# Side-chain swaps in a minibinder for an AsnC-type HTH protein

Target, an HTH asnC-type domain-containing protein from Actinomycetes (possibly a single domain of it): MDEVDSAIVHHLQLDGRLSNRALAEKLGIAPSTCLERTRLLHRRGIIQGYRAQVSLRALNRPVQAMVATQIRPLRREVVAAFEKSVTQLPEVVSVYTMAGSDDFLVHVTAQDIDHLHAFLLDHFTERREIISFRTSIIYQHLTNPALGPLPPTAEQRT

Starting minibinder, 64 residues: SSNEEKRKELIKKAAEYYLLGLEKGDEEYFEAAWSAIREFAEGDRKLYRELGRELLAYAKRIRQ

Predicted complex (target, then binder):
């Protein structure tokens, strides 16, 4: 990724609704060049799409928790079935598949503490493949709105 | 019956811990509540779920 591509990615991460003309103006390049470079970033899978960010509180999801989960057996079909089933649950925001002692971290949202515990009873306690889980309340989830490329490592330069 | 009375006492005691967890924001109280239910259920997942539902309902009723 060159300097122009990085600038396109930067500005579109901050405001995905920028017009090509506005973006080209910010970069100081021709609109046709900006359009071609942006299309290439999409085609290469560097820009993977655009999504609205929505307040969890506005969606009545003020409680957040991380559920660290261990399942057995660790077979492809069991792992895939678990991943599919939990990502379909309306309370689940995301699932992280882990190396180490926990197999998954499941990011859950709920209306209140009562709902969170009822959800765990309904969807974690009853599953035979889940041999253990533990829950931590998330008090804050901060994200970096615009990521740039990290510099190459020594190995990557050779 | 004696078992029904023991079950009611369990739910009342577990709900007391649960309500303290809500009041103080302390996860150890929630763990105490669920551990009591787990101990009573002795590995019976269906019973654990039933008792957990009763706990949540009872604790909610007290707060009304």

The target site comprised a helical face (I113, D114, H117, A118, L121 and D122), an adjoining loop (T125 to R128 and I130) and strand residues (I131 and T135 to I137). All structures were modeled, so every binding effect below is a prediction rather than a measurement.

Each design was made from, and compared with, the best one so far, termed the baseline. Swapped positions always belong to the binder.

## 1. E31K and W34F

Both swaps lay in binder helix 2, where E31 had no stable target contact and W34 rested against target H117 and L121. This variant was predicted to bind less strongly than the starting design. F34 kept the same partners, K31 found none, and binder R49 reached target L121. These contacts did not explain the decline.

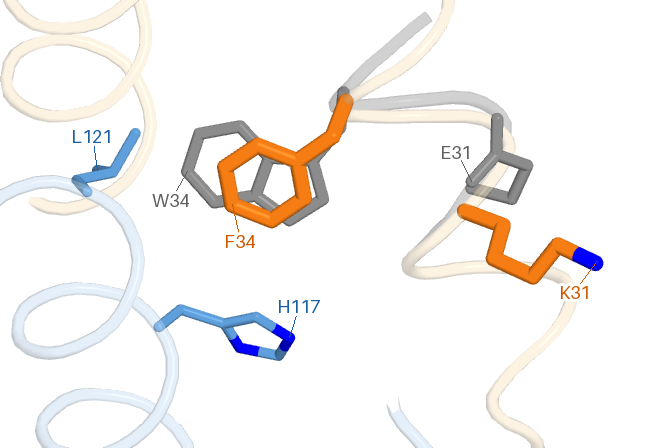
W34F and E31K with target H117 and L121; in close-ups, old side chains are gray, new ones orange and target residues blue. In every panel, a dashed line is a polar contact in that particular model; the text follows the consensus of the predictions, so the two can differ.

## 2. Y48H and R49E

In helix 3, Y48 lay against target L121 and T125, while R49 touched E126 and formed a salt bridge with D122. With these swaps in place, the binder underperformed the baseline in prediction. It could not be placed reliably on the target. A glutamate facing acidic D122 and E126 may have been repelled, although the smaller histidine could also have contributed.

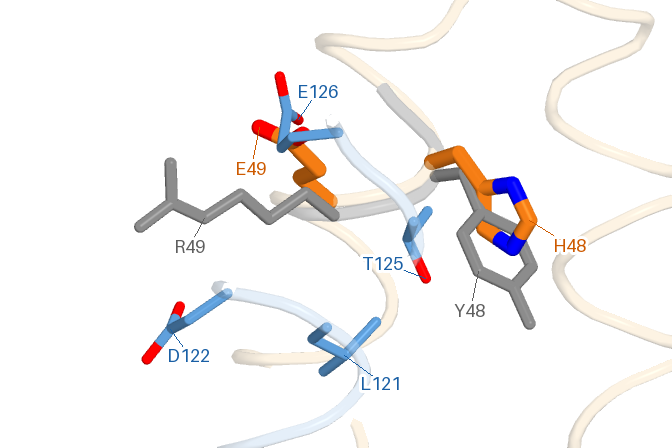
R49E and Y48H, superposed on the earlier pose, with target L121, D122, T125 and E126.

## 3. L22F and G25E

L22, in helix 1, contacted target I113, and loop residue G25 grazed target Y139. Predicted binding worsened with this pair. F22 still met I113, whereas E25 had no lasting partner. The ring may have fitted less well, or the loop may have needed glycine's flexibility.

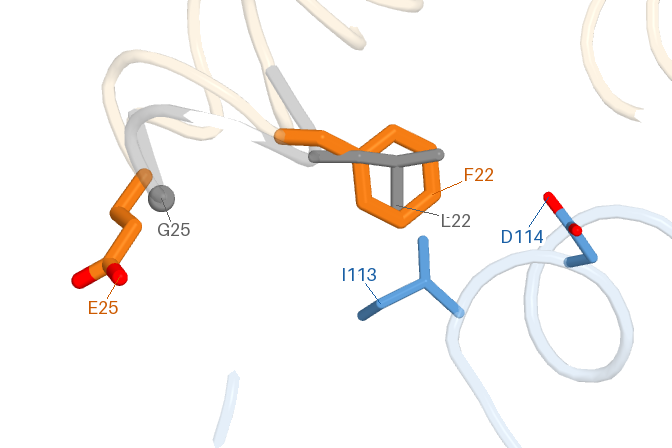
L22F and G25E with target I113 and D114.

## 4. E27D, W34F and R49K

E27, in helix 2, hydrogen-bonded to the backbone of target I137. W34 covered target H117 and L121, and R49 paired with D122. The computed effect on binding was unfavorable. Yet D27 kept the hydrogen bond and lay against S136 and I137, F34 retained its partners, and K49 formed salt bridges with D122 and E126. The contacts offered no explanation.

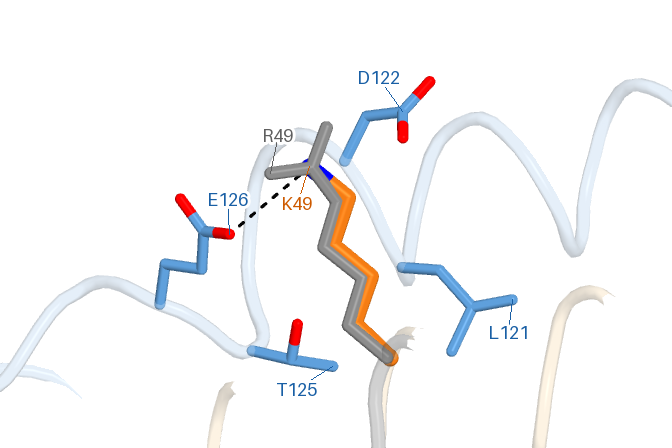
R49K with target L121, D122, T125 and E126.

## 5. R49K and R63K

These helix 3 arginines formed salt bridges, R49 with target D122 and R63 with target D114. The double-lysine variant was expected to bind far less strongly, and its position on the target was uncertain. Since K49 had reached its partners in design 4, suspicion fell on K63, which preserved the charge but lacked arginine's reach and broad hydrogen-bonding group.

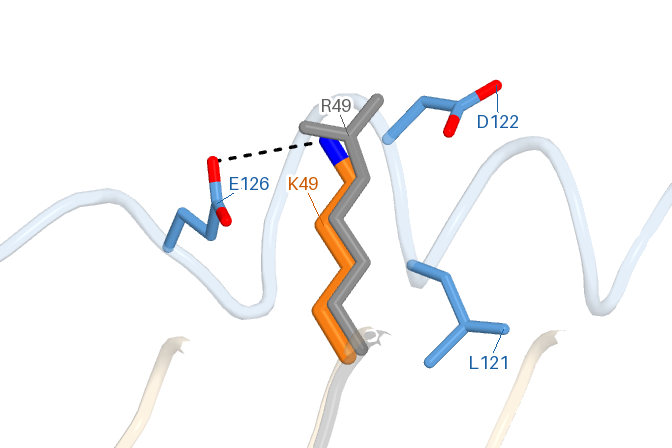
R49K with target L121, D122 and E126.

## 6. E31Q, W34F and R53Y

E31 had no regular partner, W34 lay on target H117 and L121, and R53, in helix 3, formed a salt bridge with target D122. With these swaps, the binder outperformed the baseline in prediction, and all three were carried forward.

Y53 spread across A118, L121 and D122 and hydrogen-bonded to D122. Q31 brushed T135, F34 kept its partners, and binder R49 gained L121. Tyrosine plausibly suited this patch by covering nonpolar surface while still bonding to the acid. Design 1 also contained F34, which pointed to Y53 or Q31 without separating them.

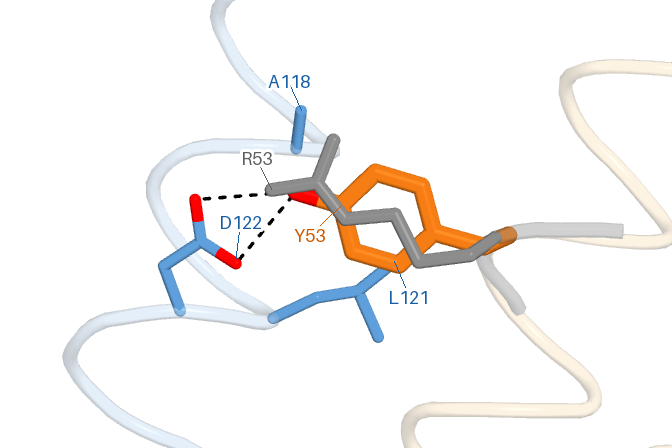
R53Y with target A118, L121 and D122.

## 7. E27L, R45Y and L56F

E27 touched target S136 and bonded to the I137 backbone. In helix 3, R45 bonded to the backbone of target T125, and L56 sat against H117 and A118. Predicted binding became much worse, and no dependable arrangement of the complex emerged. Leucine could not supply a side-chain hydrogen bond, tyrosine was a poor mimic of arginine, and F56 may have crowded the target helix.

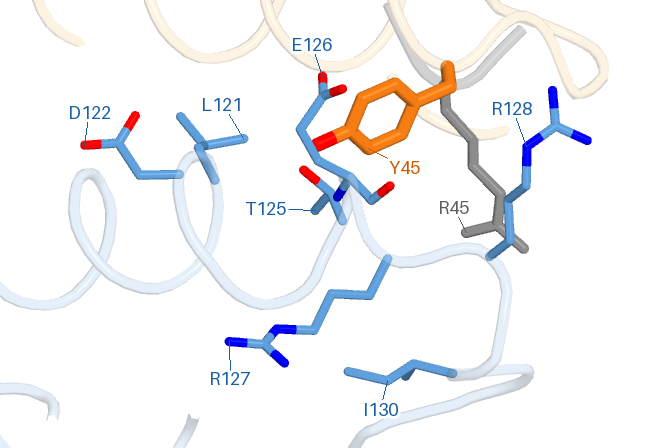
R45Y, superposed on the earlier pose, with target L121, D122, T125 to R128 and I130.

## 8. K6A, E27D and I62V

Neither K6 in helix 1 nor I62 in helix 3 engaged the target consistently, while E27 met target S136 and the I137 backbone. The modeled effect was strongly unfavorable for binding. D27 kept the hydrogen bond and lay against I137 instead of S136, and A6 and V62 remained unengaged. This small shift hardly explained the loss, which might have arisen within the binder's own fold.

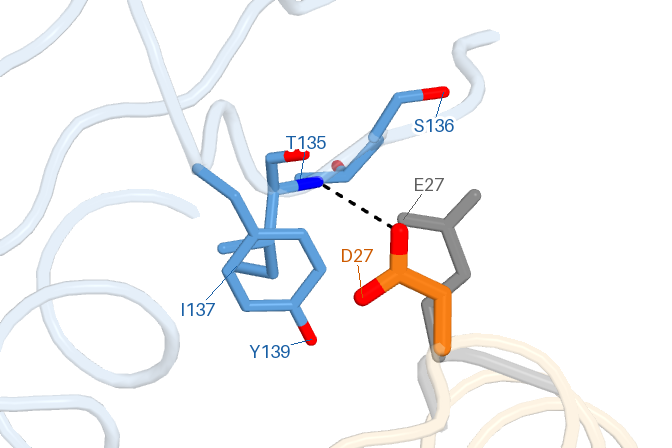
E27D with target T135, S136, I137 and Y139.

## 9. E27P and F30V

In helix 2, E27 bonded to the target strand at I137, and F30 covered target I113 and H117. The variant was predicted to bind far less strongly and could not be positioned with confidence. Proline removed the hydrogen-bonding side chain and constrained the backbone, while valine was probably too short to replace the ring.

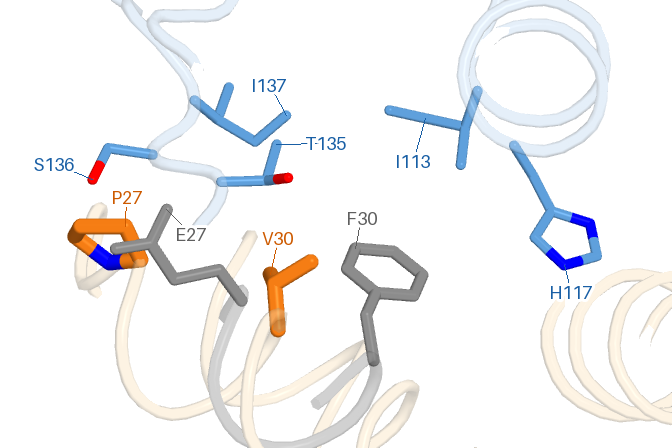
E27P and F30V with target I113, H117, T135, S136 and I137.

## 10. F30M and R45Q

F30 rested on target I113 and H117, and R45 bonded to the T125 backbone. With M30 and Q45, the binder fell far below the baseline in prediction, and its placement was again unreliable. Flexible methionine may have substituted poorly for a flat ring, and neutral glutamine may have held the target loop less well than arginine.

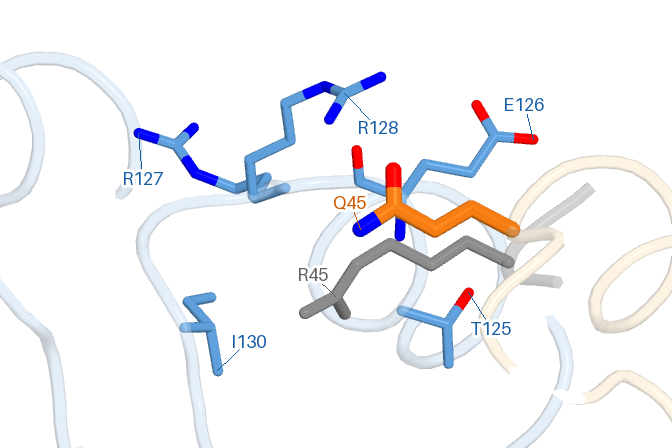
R45Q with target T125, E126, R127, R128 and I130.

## 11. D26Y and R45N

Loop residue D26 had no persistent target contact, whereas R45 bonded to the backbone of target T125. Computed binding deteriorated sharply. N45 nevertheless kept that bond and touched E126, and Y26 found no partner. The contacts left the loss unexplained, although arginine's charge may have mattered, or D26 may have stabilized the start of helix 2.

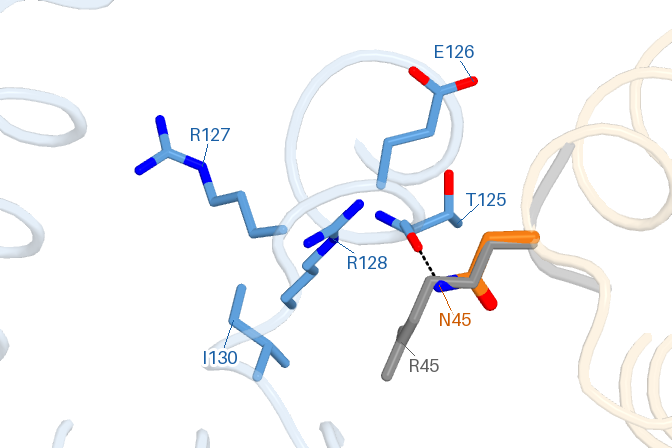
R45N with target T125, E126, R127, R128 and I130.

## 12. E27D and R38F

E27 met target S136 and the I137 backbone, while R38, later in helix 2, had no stable partner on the target. The predicted effect was favorable, and both swaps entered the baseline.

D27 kept the hydrogen bond and lay against both S136 and I137. F38 stayed clear of the target, but binder R45 settled against T125 and gained a bond to the R127 backbone, while binder Y48 lost L121. Because D27 had also appeared in designs 4 and 8, an indirect effect of F38 was plausible, though not isolated.

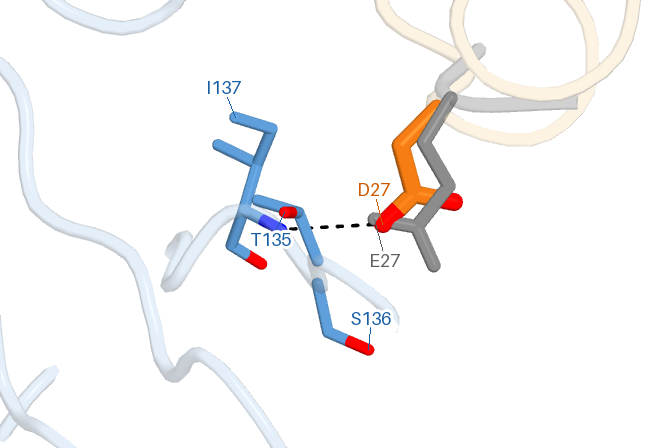
E27D with target T135, S136 and I137.

## 13. Y48F, L56A and K60N

Along helix 3, Y48 contacted target T125, L56 lay on H117 and A118, and K60 only skimmed D114. This variant was expected to bind much less strongly, and the model did not settle on a trustworthy complex. Truncating L56 probably left a gap against the target helix, but the lost hydroxyl at 48 and charge at 60 could also have counted.

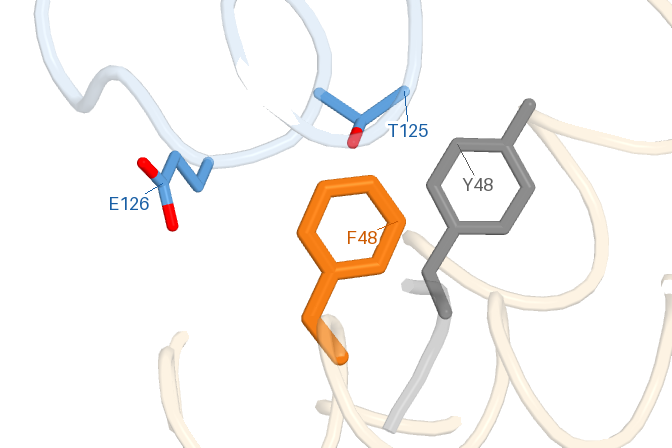
Y48F with target T125 and E126.

## 14. Y18W, R45Y and R63S

Y18, in helix 1, lay on target I113 and H117 and hydrogen-bonded to D114. R45 bonded to the backbones of T125, R127 and I130, and R63 formed a salt bridge with D114. With these swaps, the binder greatly underperformed the baseline in prediction, and its binding mode was unresolved. Polar anchors at both ends of the site had been replaced together, and any of these losses may have been responsible.

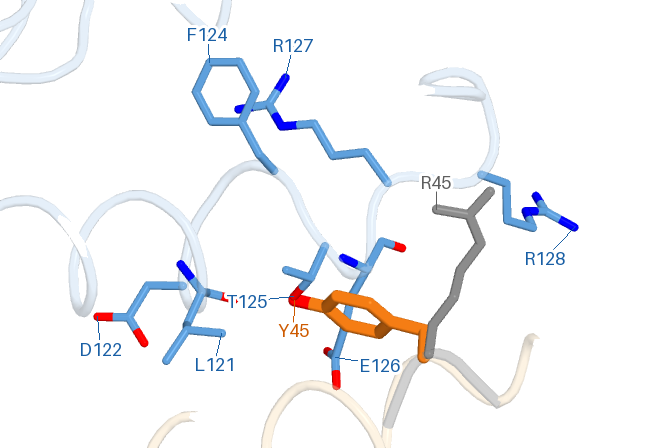
R45Y, superposed on the earlier pose, with target L121, D122, F124 and T125 to R128.

## 15. A14V and R49K

A14, in helix 1, had no sustained target contact. R49 touched target L121 and E126 and formed a salt bridge with D122. Predicted binding improved, and both swaps were kept.

K49 preserved those contacts and added a salt bridge with E126, while V14 stayed off the target. Lysine appeared to fit between the acids, but it had made the same bridges in design 4 without an overall gain. Any benefit may have depended on the intervening swaps, or on V14 filling space within the binder.

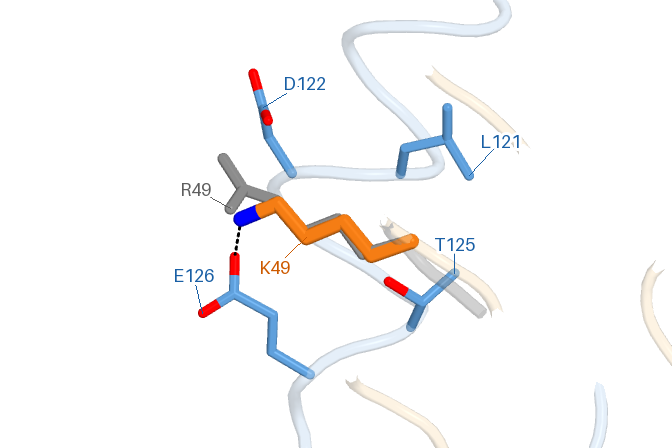
R49K with target L121, D122, T125 and E126.

## 16. R45K and K49R

R45 bonded to the target backbone at T125, R127 and I130, while K49 touched L121 and bridged D122 and E126. The computed effect of the exchange was strongly unfavorable. R49 kept the salt bridges but lost L121, K45 merely grazed E126 and R128, and binder Y18 lost I113. Position 45 was the likelier cause, since lysine's compact amine could not reproduce arginine's spread of backbone hydrogen bonds.

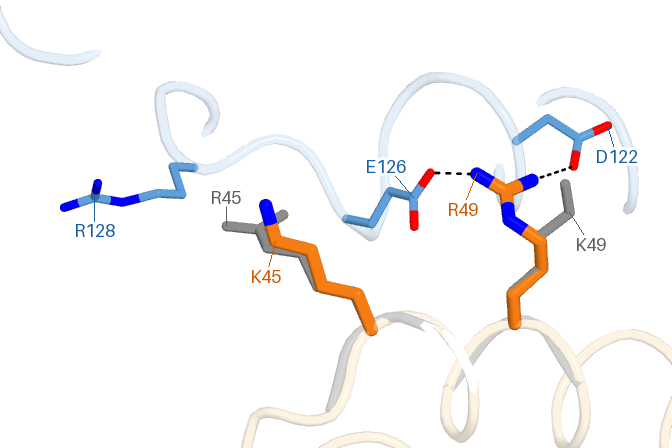
K49R and R45K, with the old binder superposed on the new pose, beside target D122, E126 and R128.

## 17. D27N, K49R and Y53R

D27 bonded to the backbone of target I137, K49 bridged D122 and E126, and Y53 covered A118, L121 and D122. The variant was predicted to bind far less strongly. N27 bonded to the T135 backbone instead, R49 lost the E126 salt bridge, and R53 paired with D122 but left L121. Binder Y18 again lost I113. These changes may have acted together to loosen the interface.

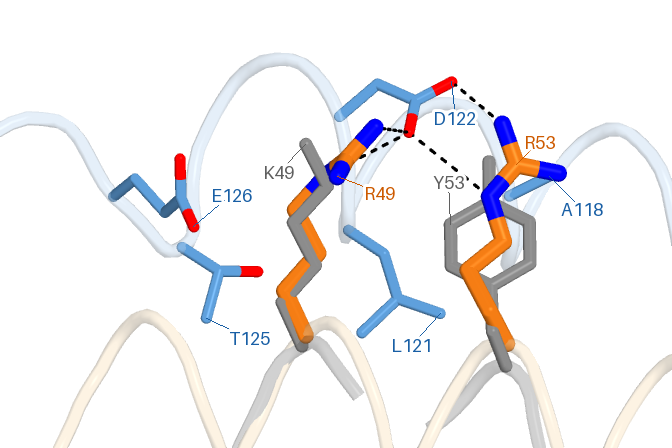
K49R and Y53R with target A118, L121, D122, T125 and E126.

## 18. L22V and F34Y

L22 lay against target I113, and F34 against target H117 and L121. With V22 and Y34, the binder fell short of the baseline in prediction.

V22 scarcely reached I113. Y34 hydrogen-bonded to H117 and touched F133 but left L121. Binder D27 gained S136 and L56 gained L121, while hydrogen bonds from binder Y18 to H117, Q31 to T135 and R45 to R127 disappeared. The new hydroxyl may have competed with Y18 for H117, and the shorter valine may have compounded the loss.

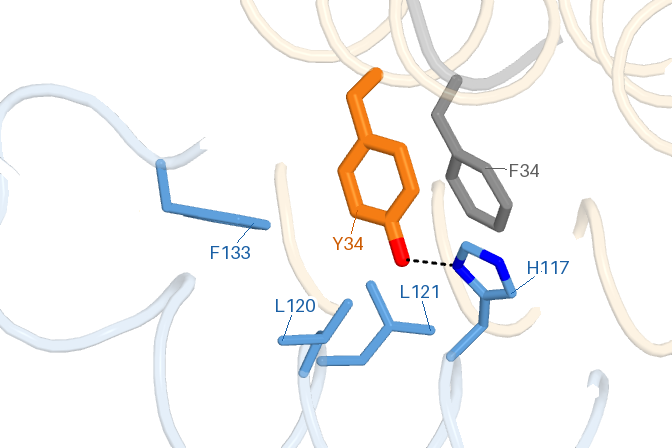
F34Y with target H117, L120, L121 and F133.

## Best design and the target's preferences

Design 15 was the best overall. It carried A14V, E27D, E31Q, W34F, R38F, R49K and R53Y, had a confidently modeled interface, and was predicted to bind far better than the starting design.

Final sequence: SSNEEKRKELIKKVAEYYLLGLEKGDDEYFQAAFSAIFEFAEGDRKLYKELGYELLAYAKRIRQ

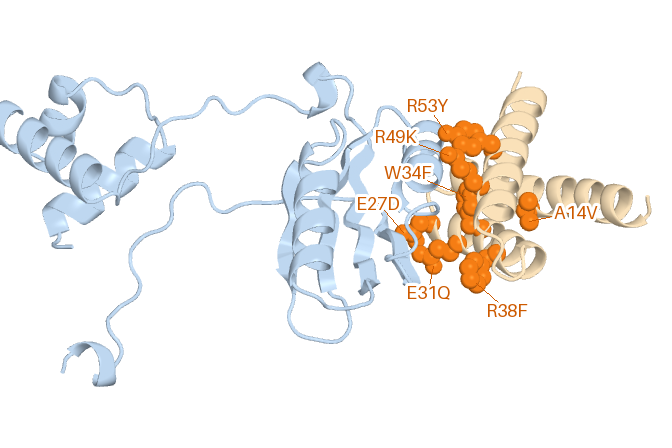
The final complex, with the target pale blue, the binder pale orange and side chains that differ from the start shown as orange spheres.

Because swaps were always combined, preferences at individual positions remained inferences. The predictions favored aromatic and aliphatic cover of the target's helical face: binder Y18, L22 and F30 over I113, F34 over H117 and L121, Y48 over L121 and T125, and L56 over H117 and A118. They also favored Y53, whose ring covered A118 and L121 while it hydrogen-bonded to D122.

Around this core, the favored design met the target's acids with R63 and the Y18 hydroxyl at D114, and with K49 between D122 and E126. A short acid at 27 and glutamine at 31 bonded to the backbone of the target strand. R45 held the target loop, and every design that replaced it fared far worse.

The predictions argued against an acid at 49, shrinking the nonpolar side chains at 22, 30 or 56, and removing the hydrogen-bonding group at 27. They also warned against treating lysine as equivalent to arginine at 45 or 63, and against assuming that positions without target contacts could be changed freely.